# Shaping a nanobody against SpoIIAA

The target is SpoIIAA, an anti-anti-sigma regulatory factor from Brachyspira. Its site is a mostly helical surface where hydrophobic side chains lie beside charged ones.

Target sequence: MVRTIIEDKTAIINIEKNIISENVDILEEKLNYVKNAGVLNLIFDFHNIEYMCSSALGLIASALRLSGENGGVVYFCSLSKQLKSLFEATKFLTIVNTADNIDEALKNIK

Starting nanobody: QVQLQESGGGLVQPGGSLRLSCAASGFTFGSSSMYWVRQAPEKGLEWVSTIRAGSNTAYYKDSVKGRFTVSRDNAKNTLYLQMNSLKPEDAAQYYCATILEIDGIVGVYRGQGTQVTVSS

Here is the predicted structure of the unmutated complex.
Amino acid sequence: MVRTIIEDKTAIINIEKNIISENVDILEEKLNYVKNAGVLNLIFDFHNIEYMCSSALGLIASALRLSGENGGVVYFCSLSKQLKSLFEATKFLTIVNTADNIDEALKNIK
Amino acid sequence: QVQLQESGGGLVQPGGSLRLSCAASGFTFGSSSMYWVRQAPEKGLEWVSTIRAGSNTAYYKDSVKGRFTVSRDNAKNTLYLQMNSLKPEDAAQYYCATILEIDGIVGVYRGQGTQVTVSS
């Protein structure tokens, strides 16, 4: 399940299940909604997921490119060991911030 | 294979200028969007500027608009950031970065960074 909440200029994207080829369209739909809303900042919450397919990584990369064009910040929250390893191997963590949870990320966003 | 090397950092007084360079190799430079990001000690990463592939449209964080200019020289595979009217809050490690898909695998590529210090 992917849920989105937009508050002010920040989108919070909660991803609560592993993203595989059979459900990646749900993530794409939610990220398109966020894109059309014109937000500045992104918080991805990866609560209780351990895996994402390559198509999902491509969708996240597209969201990072858009946030960079708006000059916003991106946070990855609630990373499991497995998902942190995936993002380290693809080096996503060299340009995004991490936090333990959404509340911490919101405190750091100005 | 992909390499990004930043240079041009240093110590300047408030109101001073620096020009950062990022030498790139190992990918099709002119076809890739390029980013400048920065990080001050004990602070989060902050996206500063983007130059879009193809059109070379430039985008800036609001706090640097009018003071910073991003550009690229595709013949030299070099990305630049001209920083004018520097303020103490601009002091940070500056990195250039890009996001590439190689062999169906998307990844982020970032250099080692160059330090900008603004004396108070």
């Amino acid at each position: 399940m992917v849920r989105t909440i937009i508050e002010d200029k920040t989108a919070i994207i909660n991803i609560e299940k592993n993203i595989i080829s059979e459900n990646v369209d749900i993530l794409e739909e939610k990220l398109n909604y966020v894109k059309n809303a014109g937000v500045l900042n992104l918080i991805f919450d990866f609560h209780n997921i351990e895996y994402m397919c390559s198509s999902a990584l491509g969708l996240i990369a597209s969201a990072l490119r858009l946030s960079g064009e708006n000059g916003g910040v991106v946070y990855f929250c609630s990373l499991s060991k497995q998902l942190k390893s995936l993002f380290e191997a693809t080096k996503f963590l060299t340009i995004v911030n991490t936090a333990d949870n959404i509340d911490e990320a919101l405190k750091n966003i100005k | 294979q992909v390499q990004l090397q930043e240079s041009g950092g240093g110590l300047v007084q408030p109101g001073g200028s620096l020009r950062l360079s990022c030498a790139a190799s190992g990918f099709t430079f002119g076809s890739s969007s390029m980013y400048w990001v920065r990080q001050a000690p004990e602070k989060g990463l902050e996206w500063v500027s983007t130059i879009r592939a193809g059109s070379n449209t430039a985008y800036y964080k609001d706090s640097v608009k009018g003071r910073f200019t991003v550009s690229r020289d595709n013949a030299k595979n070099t990305l630049y950031l001209q920083m004018n009217s520097l303020k103490p809050e601009d002091a940070a490690q500056y990195y250039c970065a890009t996001i590439l898909e190689i062999d169906g695998i998307v990844g982020v590529y970032r250099g080692q960074g160059t330090q900008v210090t603004v004396s108070s």

Numbering is sequential along each chain and follows no antibody scheme. Initially, the binder's CDR3 loop sets Ile99, Val106 and Val108 against a target patch including Leu57, Arg65, Phe92 and Ile95. From CDR2, Arg52 forms a salt bridge with target Glu69, which Tyr59 also touches. Framework residues contact the region around target Ile95.

All structures and effects here are computed, so each verdict comes from a prediction rather than an assay. Each trial makes one substitution in the parent, the best design so far.

## Trial 1: Leucine in place of Ser33

Problem: Would leucine in place of Ser33, in CDR1, tighten or loosen the predicted grip?

Solution: Tighten it greatly. Serine has no stable contact, whereas leucine rests against target Arg65, Gly68 and Glu69, probably thanks to its longer reach. Even charged residues offer carbon stems for packing. The pose shifts, bringing binder Tyr35 onto target Ile95 and moving binder Leu45 to target Thr94. This variant becomes the parent.

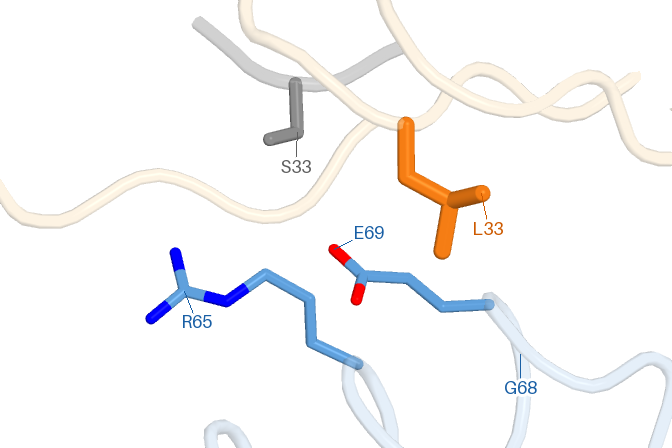
Leucine (new, orange) in place of Ser33 (old, gray), with target Arg65, Gly68 and Glu69 in blue. Here and below, any dashes link polar atoms that lie close in one sampled model; the description keeps to bonds found in a majority of the models.

## Trial 2: Alanine in place of Tyr59

Problem: Is alanine in place of Tyr59, in CDR2, favourable or unfavourable for binding?

Solution: Strongly unfavourable, by prediction. Tyrosine lies across target Glu69, Asn70 and Gly71 and hydrogen-bonds to the Glu69 backbone. Alanine keeps only the Gly71 contact, and the pose shifts. Losing the ring and its hydroxyl is the likely cost.

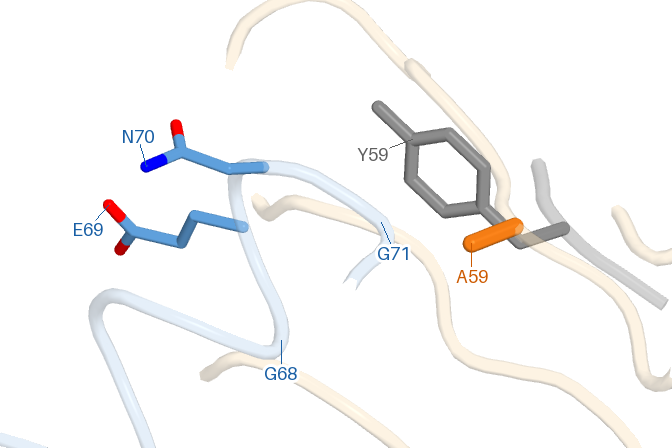
Alanine in place of Tyr59, beside target Glu69, Asn70 and Gly71.

## Trial 3: Proline in place of Leu33

Problem: Is binding preserved, improved or reduced with proline in place of Leu33?

Solution: Predicted binding is sharply reduced. Proline retains target Glu69 but gives up Arg65 and Gly68, and binder Tyr59 loses its hold on Glu69. The compact ring probably lacks reach and may also constrain the backbone.

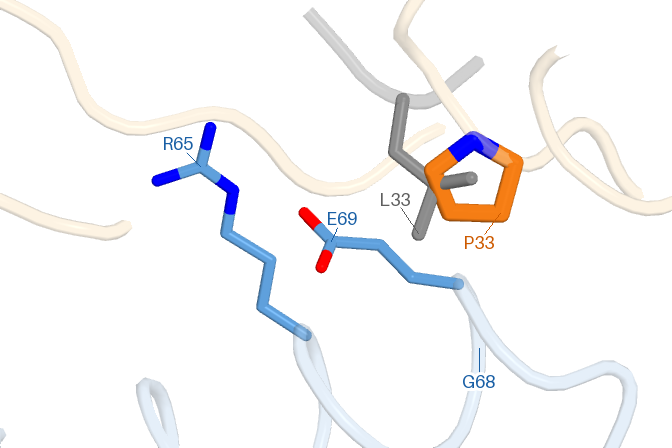
Proline in place of Leu33, with target Arg65, Gly68 and Glu69.

## Trial 4: Phenylalanine in place of Ile99

Problem: What does phenylalanine in place of Ile99, in CDR3, do to binding?

Solution: It severely impairs modelled binding. Both side chains meet target Ala61, Leu64, Arg65 and Ile95, so the contacts do not explain the loss. Perhaps a flat ring fits this space less well than a branched chain.

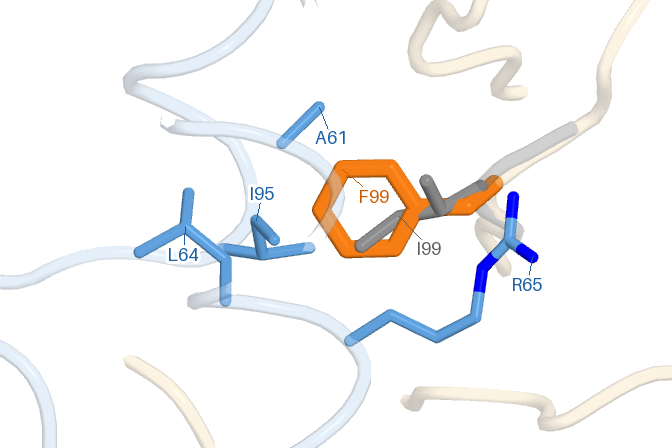
Phenylalanine in place of Ile99, among target Ala61, Leu64, Arg65 and Ile95.

## Trial 5: Tyrosine in place of Val108

Problem: Would tyrosine in place of Val108, in CDR3, tighten or loosen the grip?

Solution: Loosen it greatly, the prediction says. Valine nestles against target Lys91, Phe92 and Ile95. With tyrosine the binder cannot be placed reliably, so crowding by the large ring is only an inference.

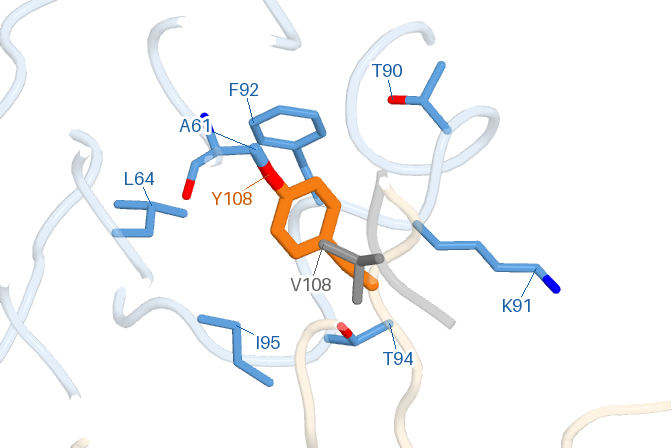
Tyrosine in place of Val108, near target Lys91, Phe92 and Ile95.

## Trial 6: Glutamate in place of Leu33

Problem: Is glutamate in place of Leu33 favourable or unfavourable?

Solution: Neither; it looks neutral in the prediction. Leucine's packing disappears, and glutamate brings a negative charge near target Glu69. However, the pose shifts: binder Leu45 gains target Ile95 and a backbone hydrogen bond to Asn97, while binder Trp47 meets target Gly68. These gains may offset the cost. The parent keeps leucine.

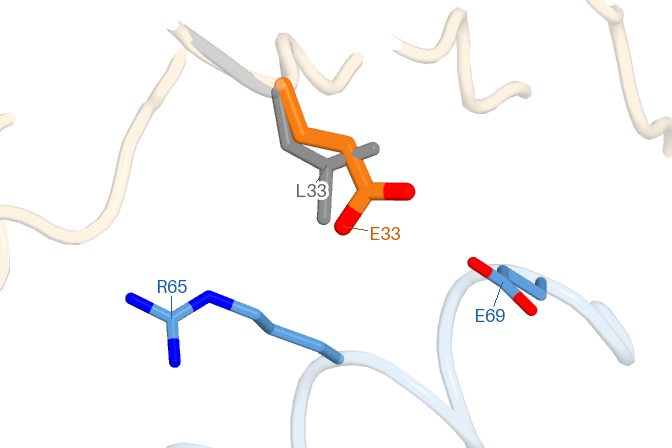
Glutamate in place of Leu33, with the old binder laid onto the new pose beside target Arg65 and Glu69.

## Trial 7: Proline in place of Glu101

Problem: Is binding preserved, improved or reduced with proline in place of Glu101, in CDR3?

Solution: Reduced, as modelled. Either residue only grazes target Arg65, so direct contacts offer little explanation. Proline might restrict the loop, or remove a loose attraction between opposite charges.

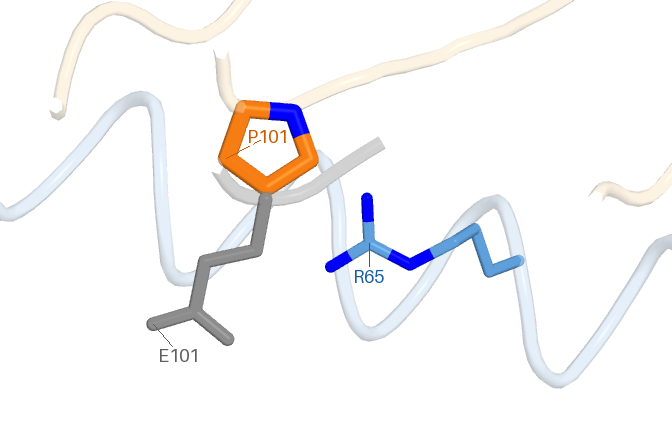
Proline in place of Glu101, near target Arg65.

## Trial 8: Threonine in place of Tyr59

Problem: How does threonine in place of Tyr59 affect binding?

Solution: It badly impairs predicted binding, and no dependable pose emerges. Threonine has a hydroxyl, but is probably too short to reproduce tyrosine's hydrogen bond and its coverage of target Glu69 through Gly71.

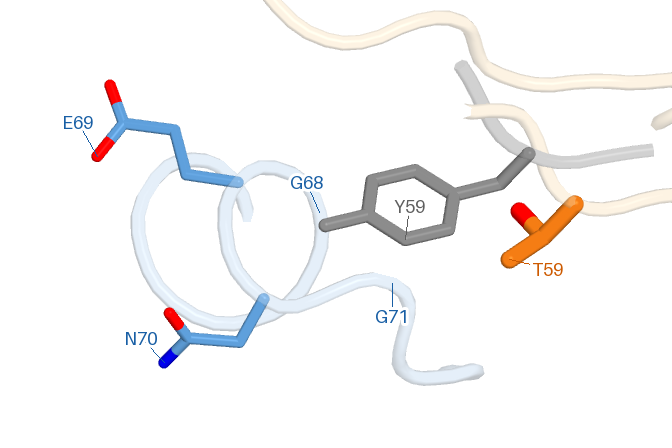
Threonine in place of Tyr59, with target Glu69, Asn70 and Gly71.

## Trial 9: Valine in place of Leu33

Problem: Would valine in place of Leu33 tighten or loosen the modelled grip?

Solution: Loosen it. Like proline, valine touches target Glu69 but misses Arg65 and Gly68. Binder Tyr35 picks up Gly68, while binder Tyr59 loses its packing against Glu69. Hydrophobic character without sufficient length appears inadequate here.

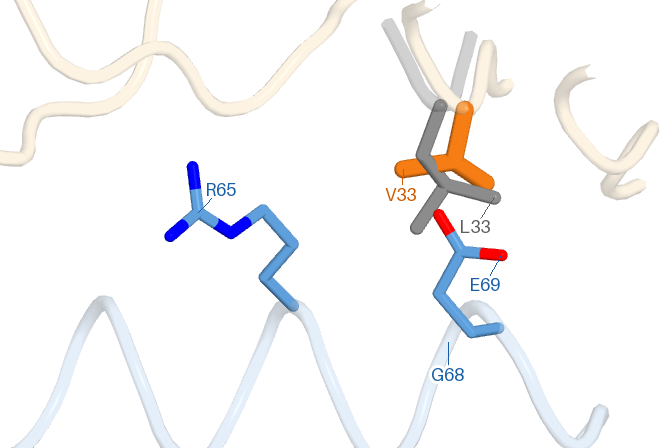
Valine in place of Leu33, beside target Arg65, Gly68 and Glu69.

## Trial 10: Methionine in place of Tyr35

Problem: Is methionine in place of Tyr35, in CDR1, favourable or unfavourable?

Solution: It is predicted to be highly unfavourable. Tyrosine leans on target Ile95, while the methionine variant's placement is too uncertain to read. A rigid ring may provide support that a flexible chain cannot.

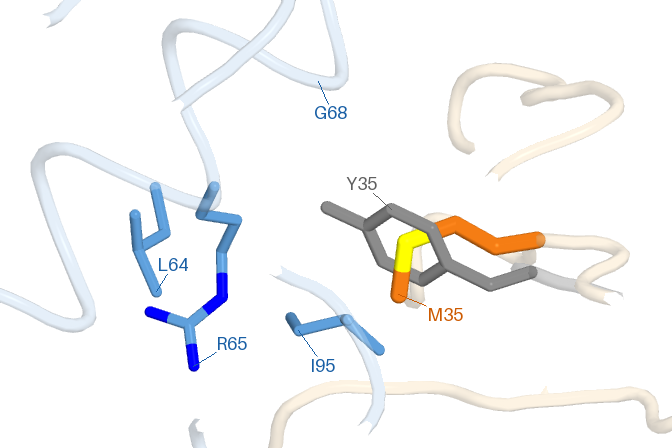
Methionine in place of Tyr35, with target Leu64, Arg65, Gly68 and Ile95.

## Trial 11: Valine in place of Ser32

Problem: Is binding preserved, improved or reduced with valine in place of Ser32, in CDR1?

Solution: Predicted binding is improved. Neither residue holds a lasting target contact, suggesting an indirect effect, perhaps on loop shape. Binder Arg52 gains a hydrogen bond to target Asn70, and the backbones of binder Val108 and target Thr90 form another, although binder Leu33 loses target Arg65. The new parent carries Val32 and Leu33.

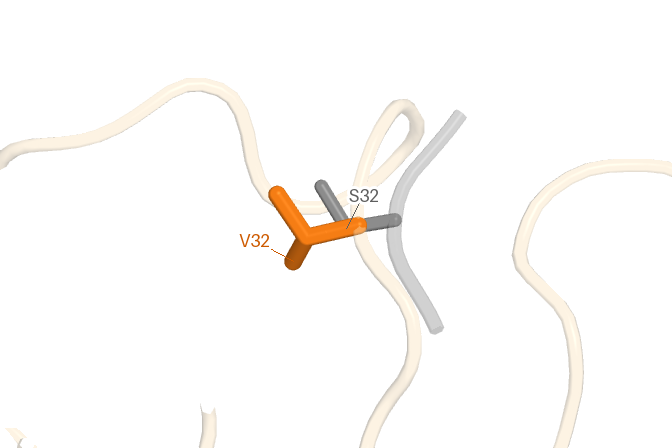
Valine in place of Ser32, with no target residue close enough to draw.

## Trial 12: Valine in place of Tyr35

Problem: What does valine in place of Tyr35 do to binding?

Solution: It greatly impairs computed binding. The contact with target Ile95 vanishes, and binder Arg52 loses its hydrogen bond to target Asn70. Together with the methionine result, this suggests that the ring both reaches the target and steadies the surrounding interface.

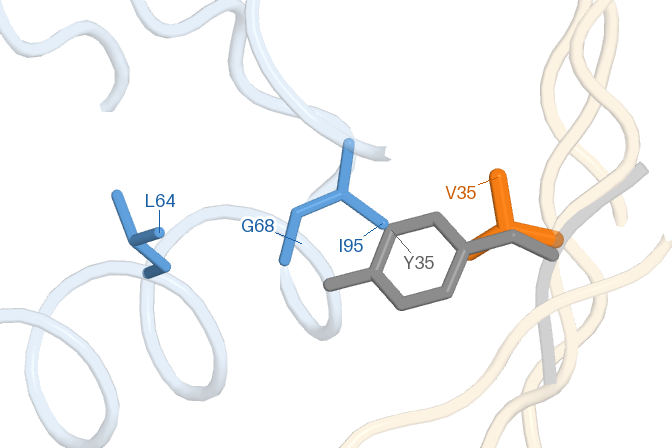
Valine in place of Tyr35, with target Leu64, Gly68 and Ile95.

## Trial 13: Tyrosine in place of Val108

Problem: With Val32 now in the parent, would tyrosine in place of Val108 tighten or loosen the predicted grip?

Solution: Loosen it greatly, as before. Val108 now sits against target Lys91, Phe92, Thr94 and Ile95, with its backbone hydrogen-bonded to Thr90. Tyrosine again yields no trustworthy pose, consistent with limited room.

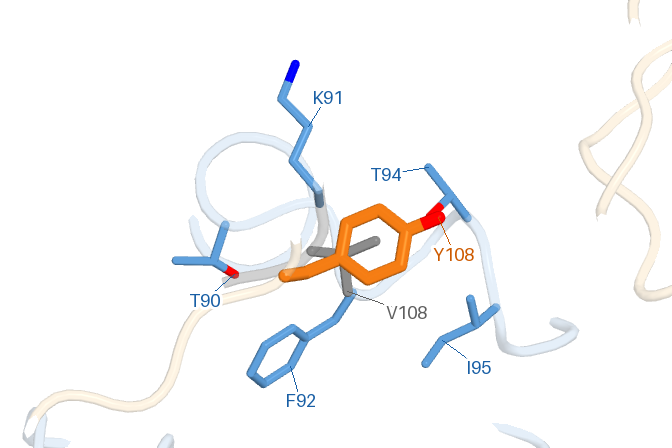
Tyrosine in place of Val108, among target Thr90, Lys91, Phe92, Thr94 and Ile95.

## Trial 14: Glycine in place of Asn56

Problem: Is glycine in place of Asn56, in CDR2, favourable or unfavourable?

Solution: Neither; modelled binding is about the same. Neither residue steadily engages the target. Binder Thr50 gains a hydrogen bond to the backbone of target Gly68 as binder Tyr59 loses its own to target Glu69, possibly an even trade. Asn56 stays.

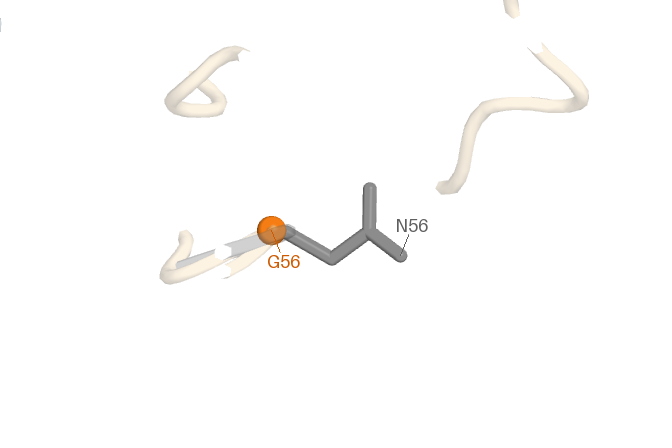
Glycine in place of Asn56, with no target residue near enough to show.

## Trial 15: Glutamine in place of Val108

Problem: Is binding preserved, improved or reduced with glutamine in place of Val108?

Solution: Much reduced in the prediction, which leaves the pose unresolved. A longer, polar side chain presumably suits target Phe92 and Ile95 less well than compact, hydrophobic valine does.

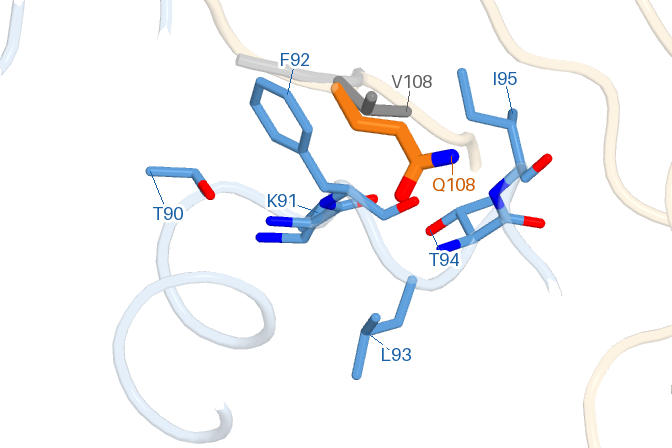
Glutamine in place of Val108, laid onto the parent's pose beside target Thr90 through Ile95.

## Trial 16: Arginine in place of Tyr59

Problem: What does arginine in place of Tyr59 do to binding?

Solution: It strongly impairs predicted binding. Arginine could in principle pair with target Glu69, but no reliable arrangement appears. Length and positive charge seem a poor replacement for a ring lying across target Glu69, Asn70 and Gly71.

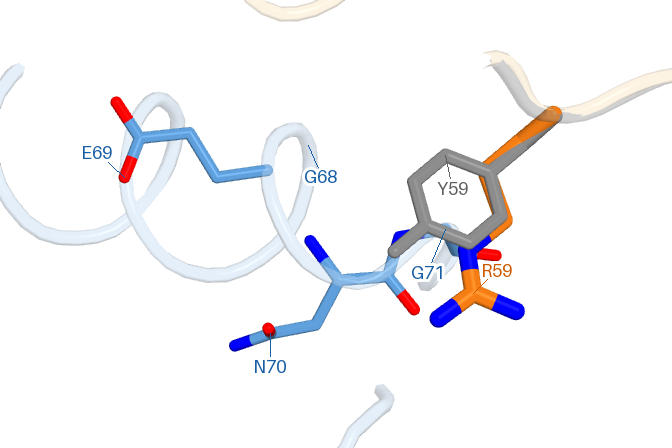
Arginine in place of Tyr59, laid onto the parent's pose beside target Gly68 through Gly71.

## Trial 17: Alanine in place of Val106

Problem: Would alanine in place of Val106, in CDR3, tighten or loosen the grip?

Solution: Tighten it, by prediction. Valine presses against target Leu57 and Phe92, whereas alanine merely brushes these and Gly58, Ala61 and Thr90. Lighter contact does not itself explain the gain, though a smaller side chain may let the loop settle more easily. Ala106 joins the parent.

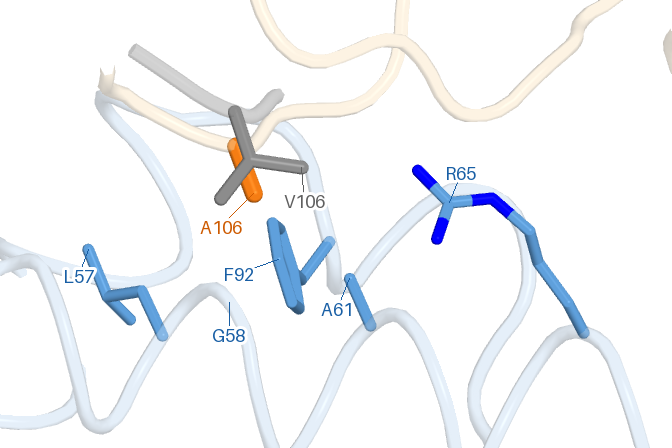
Alanine in place of Val106, near target Leu57, Gly58, Ala61 and Phe92.

## Trial 18: Tryptophan in place of Ala106

Problem: Is tryptophan in place of Ala106 favourable or unfavourable?

Solution: Very unfavourable, as computed. Where alanine skims the surface, tryptophan lies against target Gly58, Ala61, Ser62 and Arg65. Yet binder Arg52 and Val108 lose their respective hydrogen bonds to target Asn70 and Thr90. The added bulk seems to gain local contact at the expense of the wider fit.

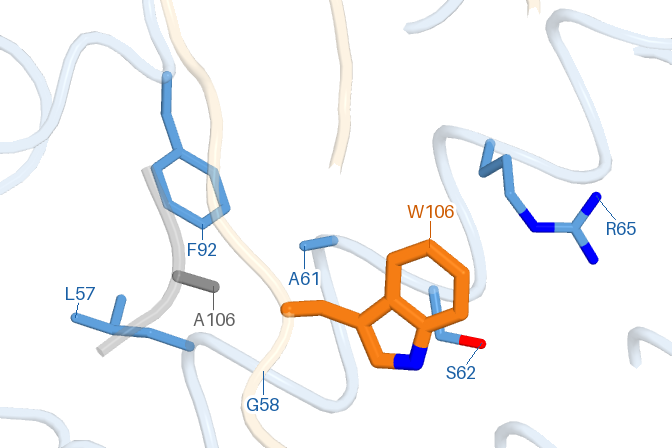
Tryptophan in place of Ala106, with target Gly58, Ala61, Ser62 and Arg65.

## Trial 19: Asparagine in place of Gly104

Problem: Is binding preserved, improved or reduced with asparagine in place of Gly104, in CDR3?

Solution: Predicted binding is preserved. Both residues make only glancing contact with target Ser54, so there is probably spare room at this edge. The parent keeps glycine.

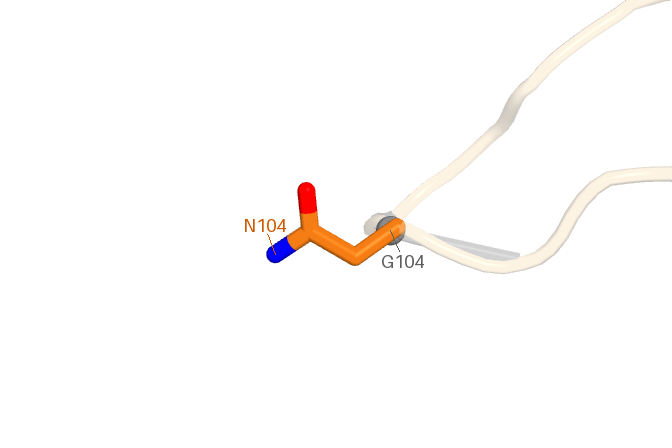
Asparagine in place of Gly104, with no target residue close enough to draw.

## What this target wants from a binder

The best design carries valine in place of Ser32, leucine in place of Ser33 and alanine in place of Val106. Its interface is confidently modelled, and it is predicted to bind far better than the starting nanobody.

Final sequence: QVQLQESGGGLVQPGGSLRLSCAASGFTFGSVLMYWVRQAPEKGLEWVSTIRAGSNTAYYKDSVKGRFTVSRDNAKNTLYLQMNSLKPEDAAQYYCATILEIDGIAGVYRGQGTQVTVSS

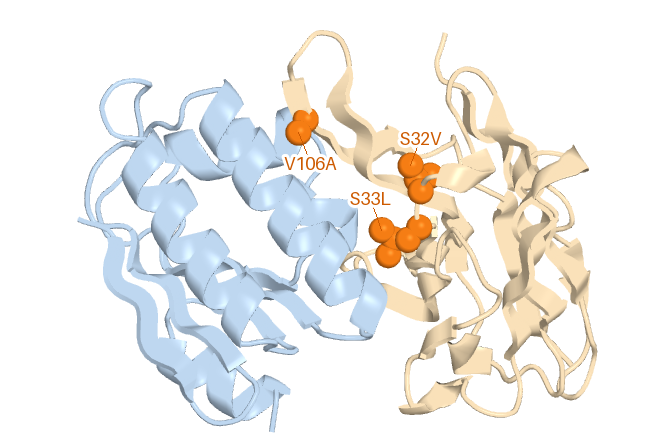
The whole final complex, with the target pale blue, the binder pale orange and the changed side chains as orange spheres.

Around target Arg65 through Gly71, the predictions favour reach and hydrogen bonding: leucine at binder position 33, Arg52 paired with target Glu69, and the ring and hydroxyl of Tyr59. Shorter residues at 33 fare worse, while glutamate holds level in a shifted pose.

Around target Phe92 and Ile95, they favour closely fitted hydrophobic shapes: the binder's aromatic Tyr35, branched Ile99 and compact Val108. Small alanine is preferred at binder position 106, and valine at 32 appears to help indirectly.

The predictions argue against enlarging binder positions 99, 106 or 108, putting glutamine at 108, trading Tyr35 or Tyr59 for non-aromatic residues, and introducing proline at 33 or 101. On this surface, they favour side chains that fit without disturbing the rest of the interface.